Target: Lysozyme inhibitor LprI-like N-terminal domain-containing protein, from Serratia: MKIKMLAAALVFAATPAFVSAAPAATQDTEQNVLMKYQYSKTYMQCMDKDGGNTPGAAACIEAEFKLWDARLNKAYKESLKFKAAPKAWREAQRNWLKFKDSQCLALVAAPHGSGDALDSASCQLNMTIDRTLQLESNDWPVS
Binder: a nanobody, shown as the starting design and numbered sequentially: QVQLQESGGGLVQAGGSLRLSCAASGNTSGLSVMGWYRQAPGKEREFVAAITRAGNTAYADSVKGRFTISRDNAKNTVYLQMNSLKPEDTAVYYCASLSLAYWGQGTQVTVSS

In silico complex, binder last:
């Protein structure tokens, strides 16, 4: 292709310093990393091996949840060490736990068979992952 | 892991009441949402009721107003009070730990007309 096009399309001009601007790709990559690659390798292997039925999938989800629940509690305790208002942060965590349960409860109200239990369990796991990463990210106004 | 044991099923006349219990044992620290499903002969398993650790509830439309779910967190036990029973409520009732996707063995409820 024309390198001079450079500019032209890409504007090019933009180009060199430019072109890395595939915003959609960048956004997808960040979202994929946060959601797709946050499960442990052990969880992915467990689901590949034993996830073809409800008892197997449930065991995989439980093991991953225990891992992330422990990591969440660690992140939460570390965040309290540096918060100016630790009481407000404790209340926020309590409210988040209640929100998590209520959100995941809504999934079992759907008129589906036994699969709703796996959906609720996955909801619990995924929200725990998201909250853990939120507390670890230093995007909060604490330092 | 978690073991769930249902009890309280049986035979009852239409208009009667039963109370089901589900006792959880084992590593119960992850039990946040618990509930009941039922399966009638020849039908798919359907949702009945669920309750969170904080006490928020959800019910299937077919049982709302007649059934009440409750829990005793200290005993790791969930209850289903079933009033104004109808023959259509005849099924095997399963307790579930929906947070961890565990199921009990089921208890039979039979409502005679």
């Amino acid at each position: 292709m024309k390198i001079k096009m450079l500019a032209a399309a890409l504007v090019f001009a933009a180009t060199p310093a430019f072109v890395s601007a595939a915003p959609a790709a960048t956004q997808d990559t960040e979202q994929n990393v946060l959601m797709k690659y946050q499960y442990s390798k052990t969880y992915m292997q467990c689901m590949d091996k034993d996830g073809g039925n409800t008892p197997g999938a449930a065991a995989c989800i439980e093991a991953e949840f225990k891992l992330w629940d422990a990591r969440l509690n660690k992140a939460y305790k570390e965040s309290l060490k540096f918060k100016a208002a630790p009481k407000a942060w404790r209340e926020a965590q309590r409210n988040w736990l209640k929100f998590k349960d209520s959100q995941c409860l809504a999934l079992v109200a759907a008129p589906h068979g036994s699969g709703d239990a796996l959906d609720s369990a996955s909801c619990q796991l995924n929200m725990t992952i998201d909250r853990t990463l939120q507390l670890e990210s230093n995007d909060w106004p604490v330092s | 892991q978690v073991q769930l044991q249902e009890s309280g099923g049986g035979l009852v006349q239409a208009g009667g009441s039963l109370r089901l219990s589900c006792a959880a044992s084992g590593n119960t620290s992850g039990l946040s949402v618990m509930g009941w499903y039922r399966q009638a002969p020849g039908k798919e398993r359907e949702f009945v009721a669920a309750i969170t650790r904080a006490g928020n509830t959800a019910y299937a439309d077919s049982v709302k107003g007649r059934f009440t779910i409750s829990r005793d967190n200290a005993k790791n036990t969930v209850y289903l009070q079933m009033n104004s029973l109808k023959p259509e409520d005849t099924a095997v009732y399963y307790c579930a730990s929906l947070s961890l996707a565990y199921w009990g063995q089921g208890t039979q409820v039979t409502v005679s007309s």

Every complex described here is a computer model, and every binding outcome is computed from such models, not measured.

## Trial 1: Ala101Asn

Binding of this binder to the target, given Ala101Asn, is predicted to drop. The fall is plain rather than large, and the starting design remains the incumbent. Ala101 sits in CDR3, where its small methyl side chain rests against the target's Ala58, Ala117 and Leu118. With Asn101 the model no longer settles on a reliable arrangement, so no new contacts can be read. A likely reason is that Asn is both larger and more polar than Ala, which suits this apolar patch poorly.

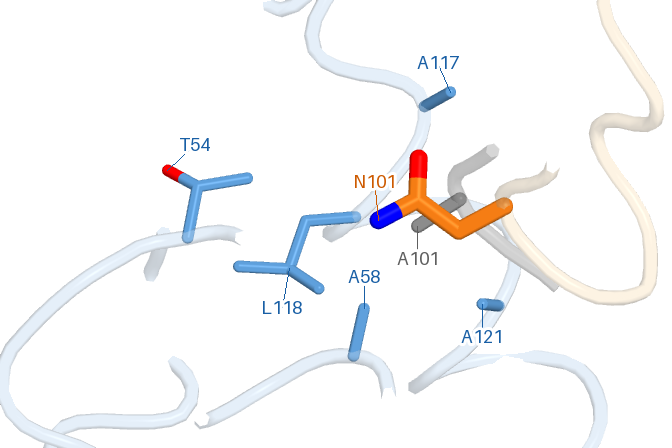
Ala101Asn with the target's Thr54, Ala58, Ala117, Leu118 and Ala121; the old side chain is gray, the new one orange and the target's residues blue. Here and below, any dashes link polar atoms that lie close in one sampled model; the description keeps to bonds found in a majority of the models.

## Trial 2: Thr52His

If Thr52His is introduced, the predicted verdict for binding is a large impairment. The incumbent keeps Thr52. This CDR2 residue lies against the target's Asp101 and Leu105, one charged neighbor and one greasy one. Thr is compact and carries both a hydroxyl and a methyl, so it can sit beside either. His52 leaves the modelled interface too uncertain to interpret. Its bulkier ring may simply be too big for the space Thr fills.

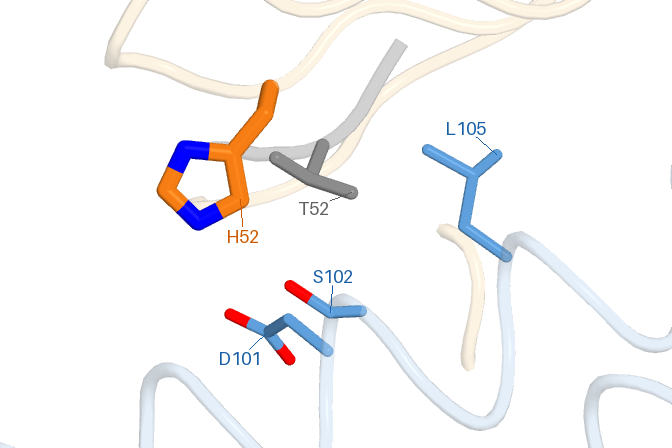
Thr52His with the target's Asp101, Ser102 and Leu105.

## Trial 3: Ala50Thr/Ser99Met

Introduced into this binder, Ala50Thr/Ser99Met is predicted to be a severe setback for binding. Neither mutation is carried forward. In the incumbent, Ala50 in CDR2 makes only slight contact with the target's Leu105, while Ser99 in CDR3 rests against the target's Gln124. The model gives no dependable placement for Thr50 or Met99. Both replacements are larger than the originals, and Met also swaps a polar side chain for an apolar one next to polar Gln124. Crowding is a plausible cause, but the pair was changed together, so the damage cannot be assigned to either.

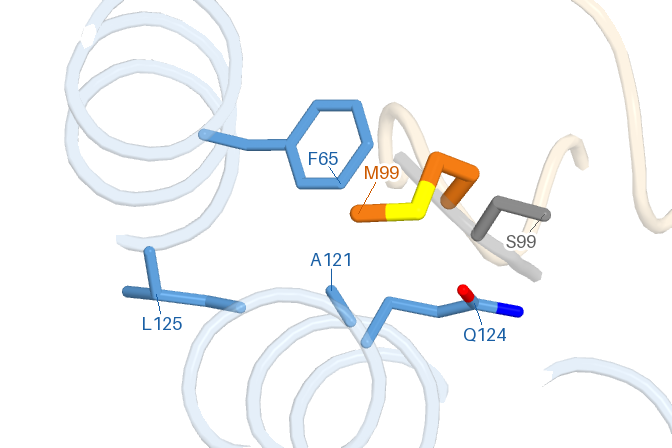
Ser99Met with the target's Phe65, Ala121, Gln124 and Leu125.

## Trial 4: Thr52Asn/Tyr102Pro

The binder bearing Thr52Asn/Tyr102Pro is predicted to stick to the target far worse than the incumbent, which is retained. Thr52 touches the target's Asp101 and Leu105 from CDR2. Tyr102, in CDR3, lies against the target's Glu62 and hydrogen-bonds to it. No trustworthy contacts emerge for Asn52 or Pro102. Pro has no hydroxyl to replace Tyr's hydrogen bond, and Asn lacks the methyl that Thr offers Leu105. Either loss could contribute, and this variant does not separate them.

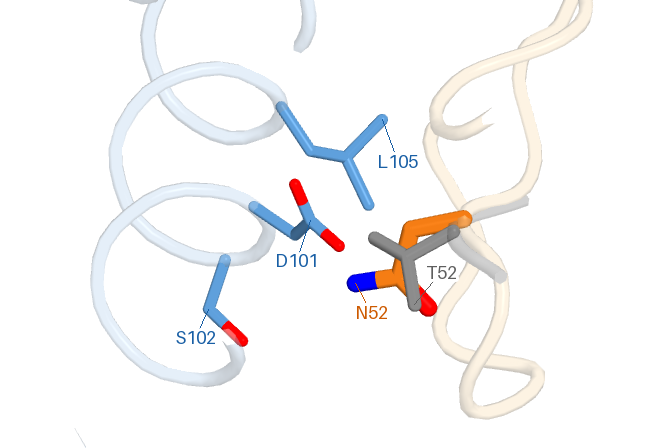
Thr52Asn with the target's Asp101, Ser102 and Leu105.

## Trial 5: Ala101Arg

Binding of this binder to the target, given Ala101Arg, is predicted to drop sharply. The incumbent is still the starting design, with Ala101 against the target's Ala58, Ala117 and Leu118. Arg101 has no reliable modelled position. The inference from Ala101Asn extends here: Arg is much longer than Ala and carries a charge, and the small apolar neighbors offer that charge nothing to pair with.

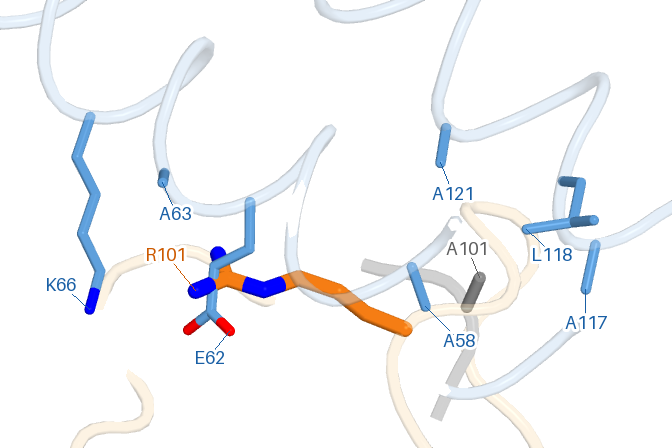
Ala101Arg, laid onto the earlier design's pose, with the target's Ala58, Glu62, Ala63, Lys66, Ala117, Leu118 and Ala121.

## Trial 6: Arg53Tyr

If Arg53Tyr is introduced, the predicted verdict for binding is a plain improvement. This variant becomes the incumbent. Arg53 sits in CDR2 and only grazes the target's Asp101, despite their opposite charges. Tyr53 holds no lasting contact with the target at all. Elsewhere, the binder's Trp103 now reaches the target's Thr54, while Leu98 leaves Ala117 and Tyr102 loses its hydrogen bond to Glu62. These changes do not explain the gain; they suggest only that Arg53 was contributing little.

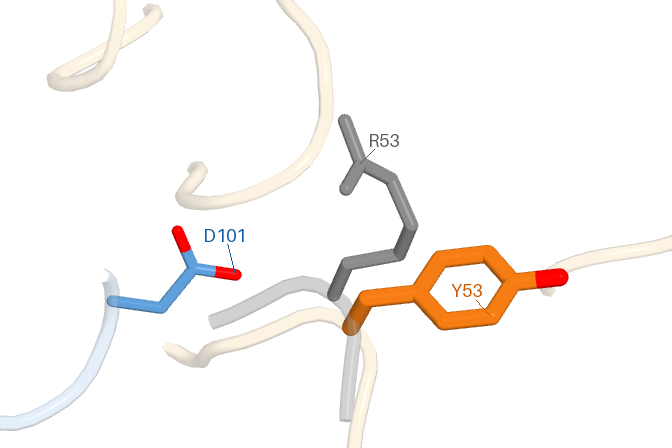
Arg53Tyr with the target's Asp101.

## Trial 7: Ser32Gln

Introduced into this binder, Ser32Gln is predicted to be a severe setback for binding. The incumbent keeps Ser32, a CDR1 residue in light contact with the target's Asp101 and Gln124. The model does not place Gln32 with any confidence. Gln is also polar, so lost polarity is an unlikely culprit; its greater length is the more probable problem where a small side chain fits.

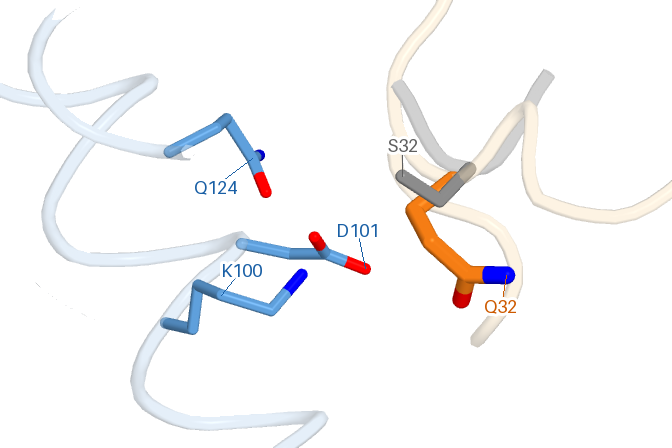
Ser32Gln, laid onto the earlier design's pose, with the target's Lys100, Asp101 and Gln124.

## Trial 8: Ser32Arg

The binder bearing Ser32Arg is predicted to stick to the target worse than the incumbent, by a plain margin, and is set aside. In place of Ser32's light touch on Asp101 and Gln124, Arg32 forms a salt bridge with the target's Asp101 and lies against Leu97. It also comes close to the target's Lys100, which has the same charge. Meanwhile, the binder's Leu98 loses its contact with Val108 and its backbone hydrogen bond to Ser120, and Leu100 no longer touches Glu62. The new salt bridge apparently does not repay the repulsion from Lys100 and the lost CDR3 contacts.

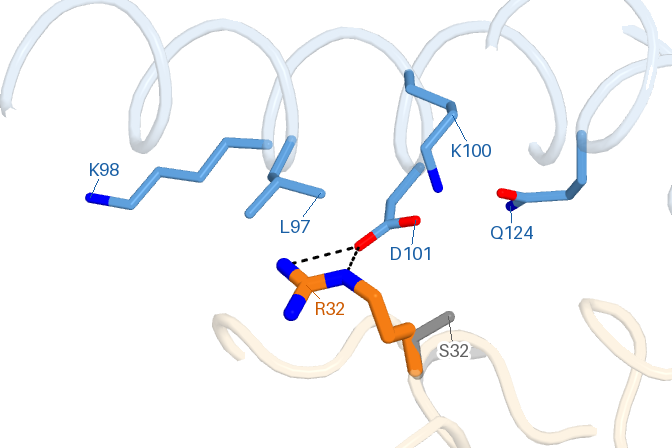
Ser32Arg with the target's Leu97, Lys98, Lys100, Asp101 and Gln124.

## Trial 9: Val33Lys/Ala101Met

Binding of this binder to the target, given Val33Lys/Ala101Met, is predicted to drop sharply. Nothing is carried forward. Val33, in CDR1, rests against the target's Asp101; Ala101, in CDR3, now sits against Ala117 and Leu118. Neither Lys33 nor Met101 has a dependable modelled position. Lys could in principle pair with Asp101, yet no such benefit appears. Met is apolar like Ala but much larger, so size may matter at position 101 as well as polarity. With two mutations at once, the cause stays open.

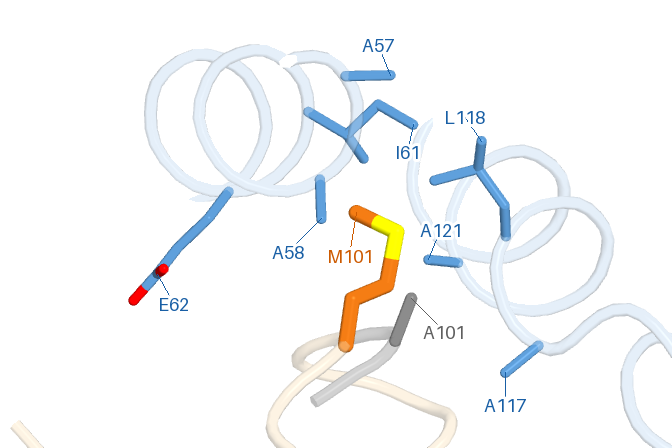
Ala101Met, laid onto the earlier design's pose, with the target's Ala57, Ala58, Ile61, Glu62, Ala117, Leu118 and Ala121.

## Trial 10: Gly30Gln/Tyr53Ile

If Gly30Gln/Tyr53Ile is introduced, the predicted verdict for binding is a plain improvement. Both mutations enter the incumbent. Before the change, neither Gly30 in CDR1 nor Tyr53 in CDR2 keeps a lasting contact with the target. Afterwards, Gln30 lightly meets Glu62 and Lys66, and Ile53 lightly meets Asp101. Nearby in CDR1, the binder's Ser29 gains a hydrogen bond to the target's Asp69. Gln's polar side chain plausibly suits its charged neighbors, but the gain belongs to the pair, since neither mutation is tested alone.

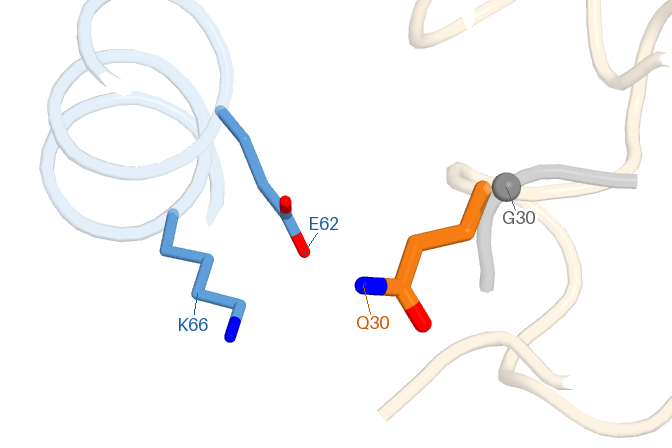
Gly30Gln with the target's Glu62 and Lys66.

## Trial 11: Ser29Arg

Introduced into this binder, Ser29Arg is predicted to be a neutral change for binding. The incumbent therefore keeps Ser29, which sits in CDR1 against the target's Phe65 and hydrogen-bonds to Asp69. Arg29 still touches Phe65 and swaps the hydrogen bond for a salt bridge with Asp69. One polar link to an acidic residue replaces another, which may be why the prediction barely moves.

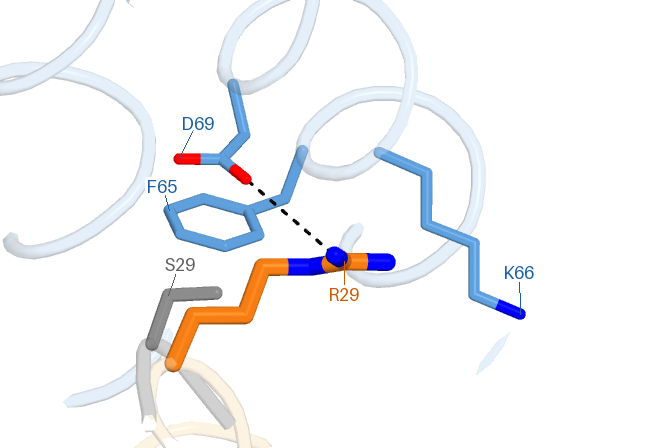
Ser29Arg with the target's Phe65, Lys66 and Asp69.

## Trial 12: Val33Gly

The binder bearing Val33Gly is predicted to stick to the target far worse than the incumbent, so Val33 stays. Val33's side chain lies against the target's Asp101. Gly33 has no side chain to do this; its backbone hydrogen-bonds to Asp101 instead, and the binder settles in a different pose. Losing Val's bulk, and gaining Gly's flexibility, probably weakens the support for the original arrangement.

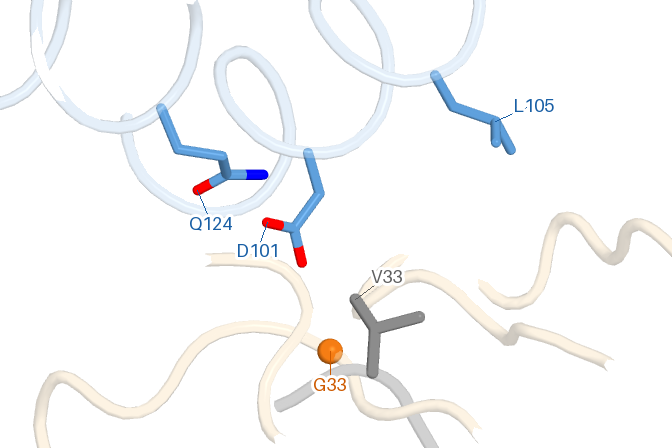
Val33Gly with the target's Asp101, Leu105 and Gln124.

## Trial 13: Leu100Ile

Binding of this binder to the target, given Leu100Ile, is predicted to rise by a plain margin. The mutation joins the incumbent. Leu100, in CDR3, lies against the target's Glu62 and Phe65, and Ile100 touches the same two residues. The side chains are equally large and equally apolar, differing only in where they branch. Elsewhere, the binder's Phe47 moves from Ala109 to Gly115. The better fit may come from Ile's shape, though the contacts alone do not show why.

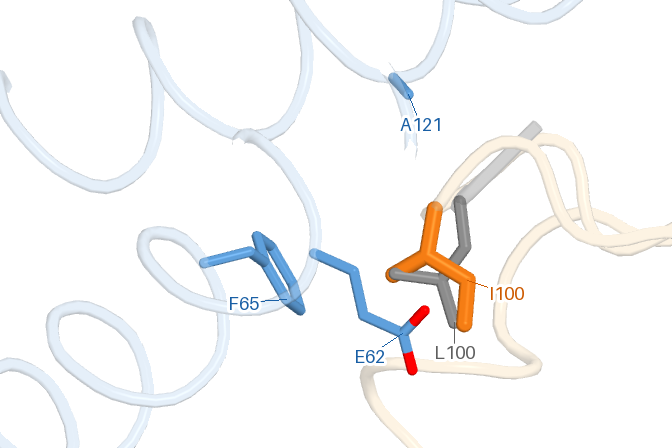
Leu100Ile with the target's Glu62, Phe65 and Ala121.

## Trial 14: Ile53Thr/Ala101Gly

If Ile53Thr/Ala101Gly is introduced, the predicted verdict for binding is a large impairment. The incumbent keeps Ile53 and Ala101. Ile53 only brushes the target's Asp101, and Thr53 loses even that. Ala101 rests against Ala117 and Leu118, whereas Gly101 makes only faint contact with Ala58, Ala117 and Ala121. In the framework, Tyr37 loses its side-chain hydrogen bond to the backbone of the target's Gly115, and Phe47 also leaves Gly115. Arg45 gains a backbone-to-backbone hydrogen bond with Ser114. Less apolar surface at both mutated positions is a reasonable explanation, but their shares are not separated here.

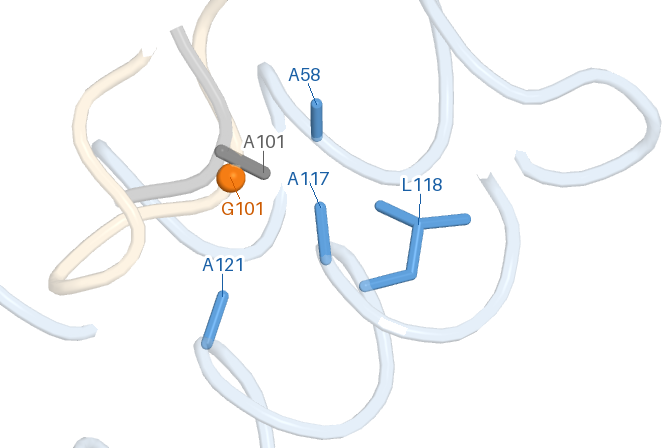
Ala101Gly, from the double variant, with the target's Ala58, Ala117, Leu118 and Ala121.

## Trial 15: Ala101Gly

Introduced into this binder, Ala101Gly is predicted to be a plain setback for binding. The incumbent is unchanged. Gly101 again swaps Ala's contact with the target's Ala117 and Leu118 for a faint one with Ala58, Ala117 and Ala121, while Phe47 shifts from Gly115 back to Ala109. The missing methyl group is the likely cause. Because this single mutation costs less than the preceding pair, Ile53Thr probably adds to the harm there.

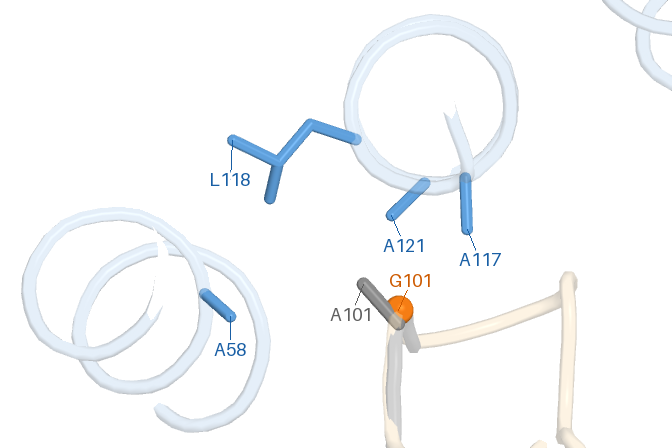
Ala101Gly with the target's Ala58, Ala117, Leu118 and Ala121.

## The overall best

The best design is the incumbent from Leu100Ile, which carries Gly30Gln, Arg53Ile and Leu100Ile relative to the start. It is predicted to bind far better than the starting design: QVQLQESGGGLVQAGGSLRLSCAASGNTSQLSVMGWYRQAPGKEREFVAAITIAGNTAYADSVKGRFTISRDNAKNTVYLQMNSLKPEDTAVYYCASLSIAYWGQGTQVTVSS

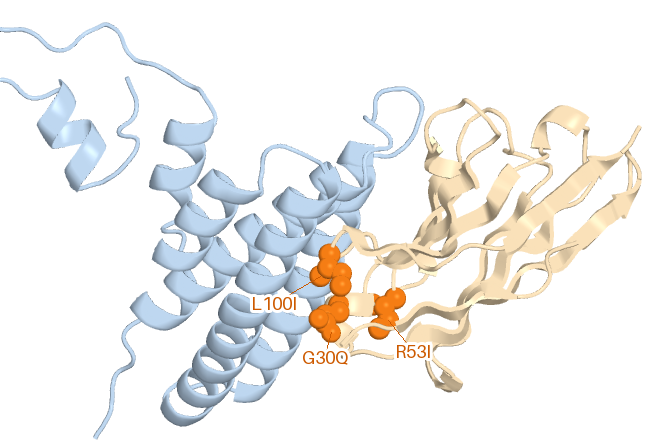
The whole final complex, with the target pale blue, the binder pale orange and the side chains that differ from the start shown as orange spheres.

## What this target wants from a binder

The predictions favor a small apolar residue at position 101, facing the target's Ala117 and Leu118. Ala outperforms Gly, Asn and Arg there; Met also fares badly, but only alongside Val33Lys. Next to it, position 100 favors a branched apolar side chain against Glu62 and Phe65, with Ile ahead of Leu.

Around the target's Asp101, compact side chains do best. Ser32 is preferred to Gln or Arg, and Val33 to Gly. A positive charge here is no sure gain: Arg32 makes its salt bridge and still loses, with Lys100 close by. Thr52 is best left alone, since His is heavily penalized and Asn fails in company with Tyr102Pro. Position 53 tolerates more: Tyr improves on Arg, and Ile improves further when paired with Gln30, though none of them makes more than light contact.

Position 29 needs a polar partner for Asp69, and Ser and Arg serve about equally. In the final model, Tyr37, Phe47, Asn56, Ala58, Leu98 and Trp103 also hold the interface; none was mutated, so their best side chains remain unknown. The clearest things to avoid are bulk or charge at position 101, longer side chains at position 32, and the loss of Val33's side chain.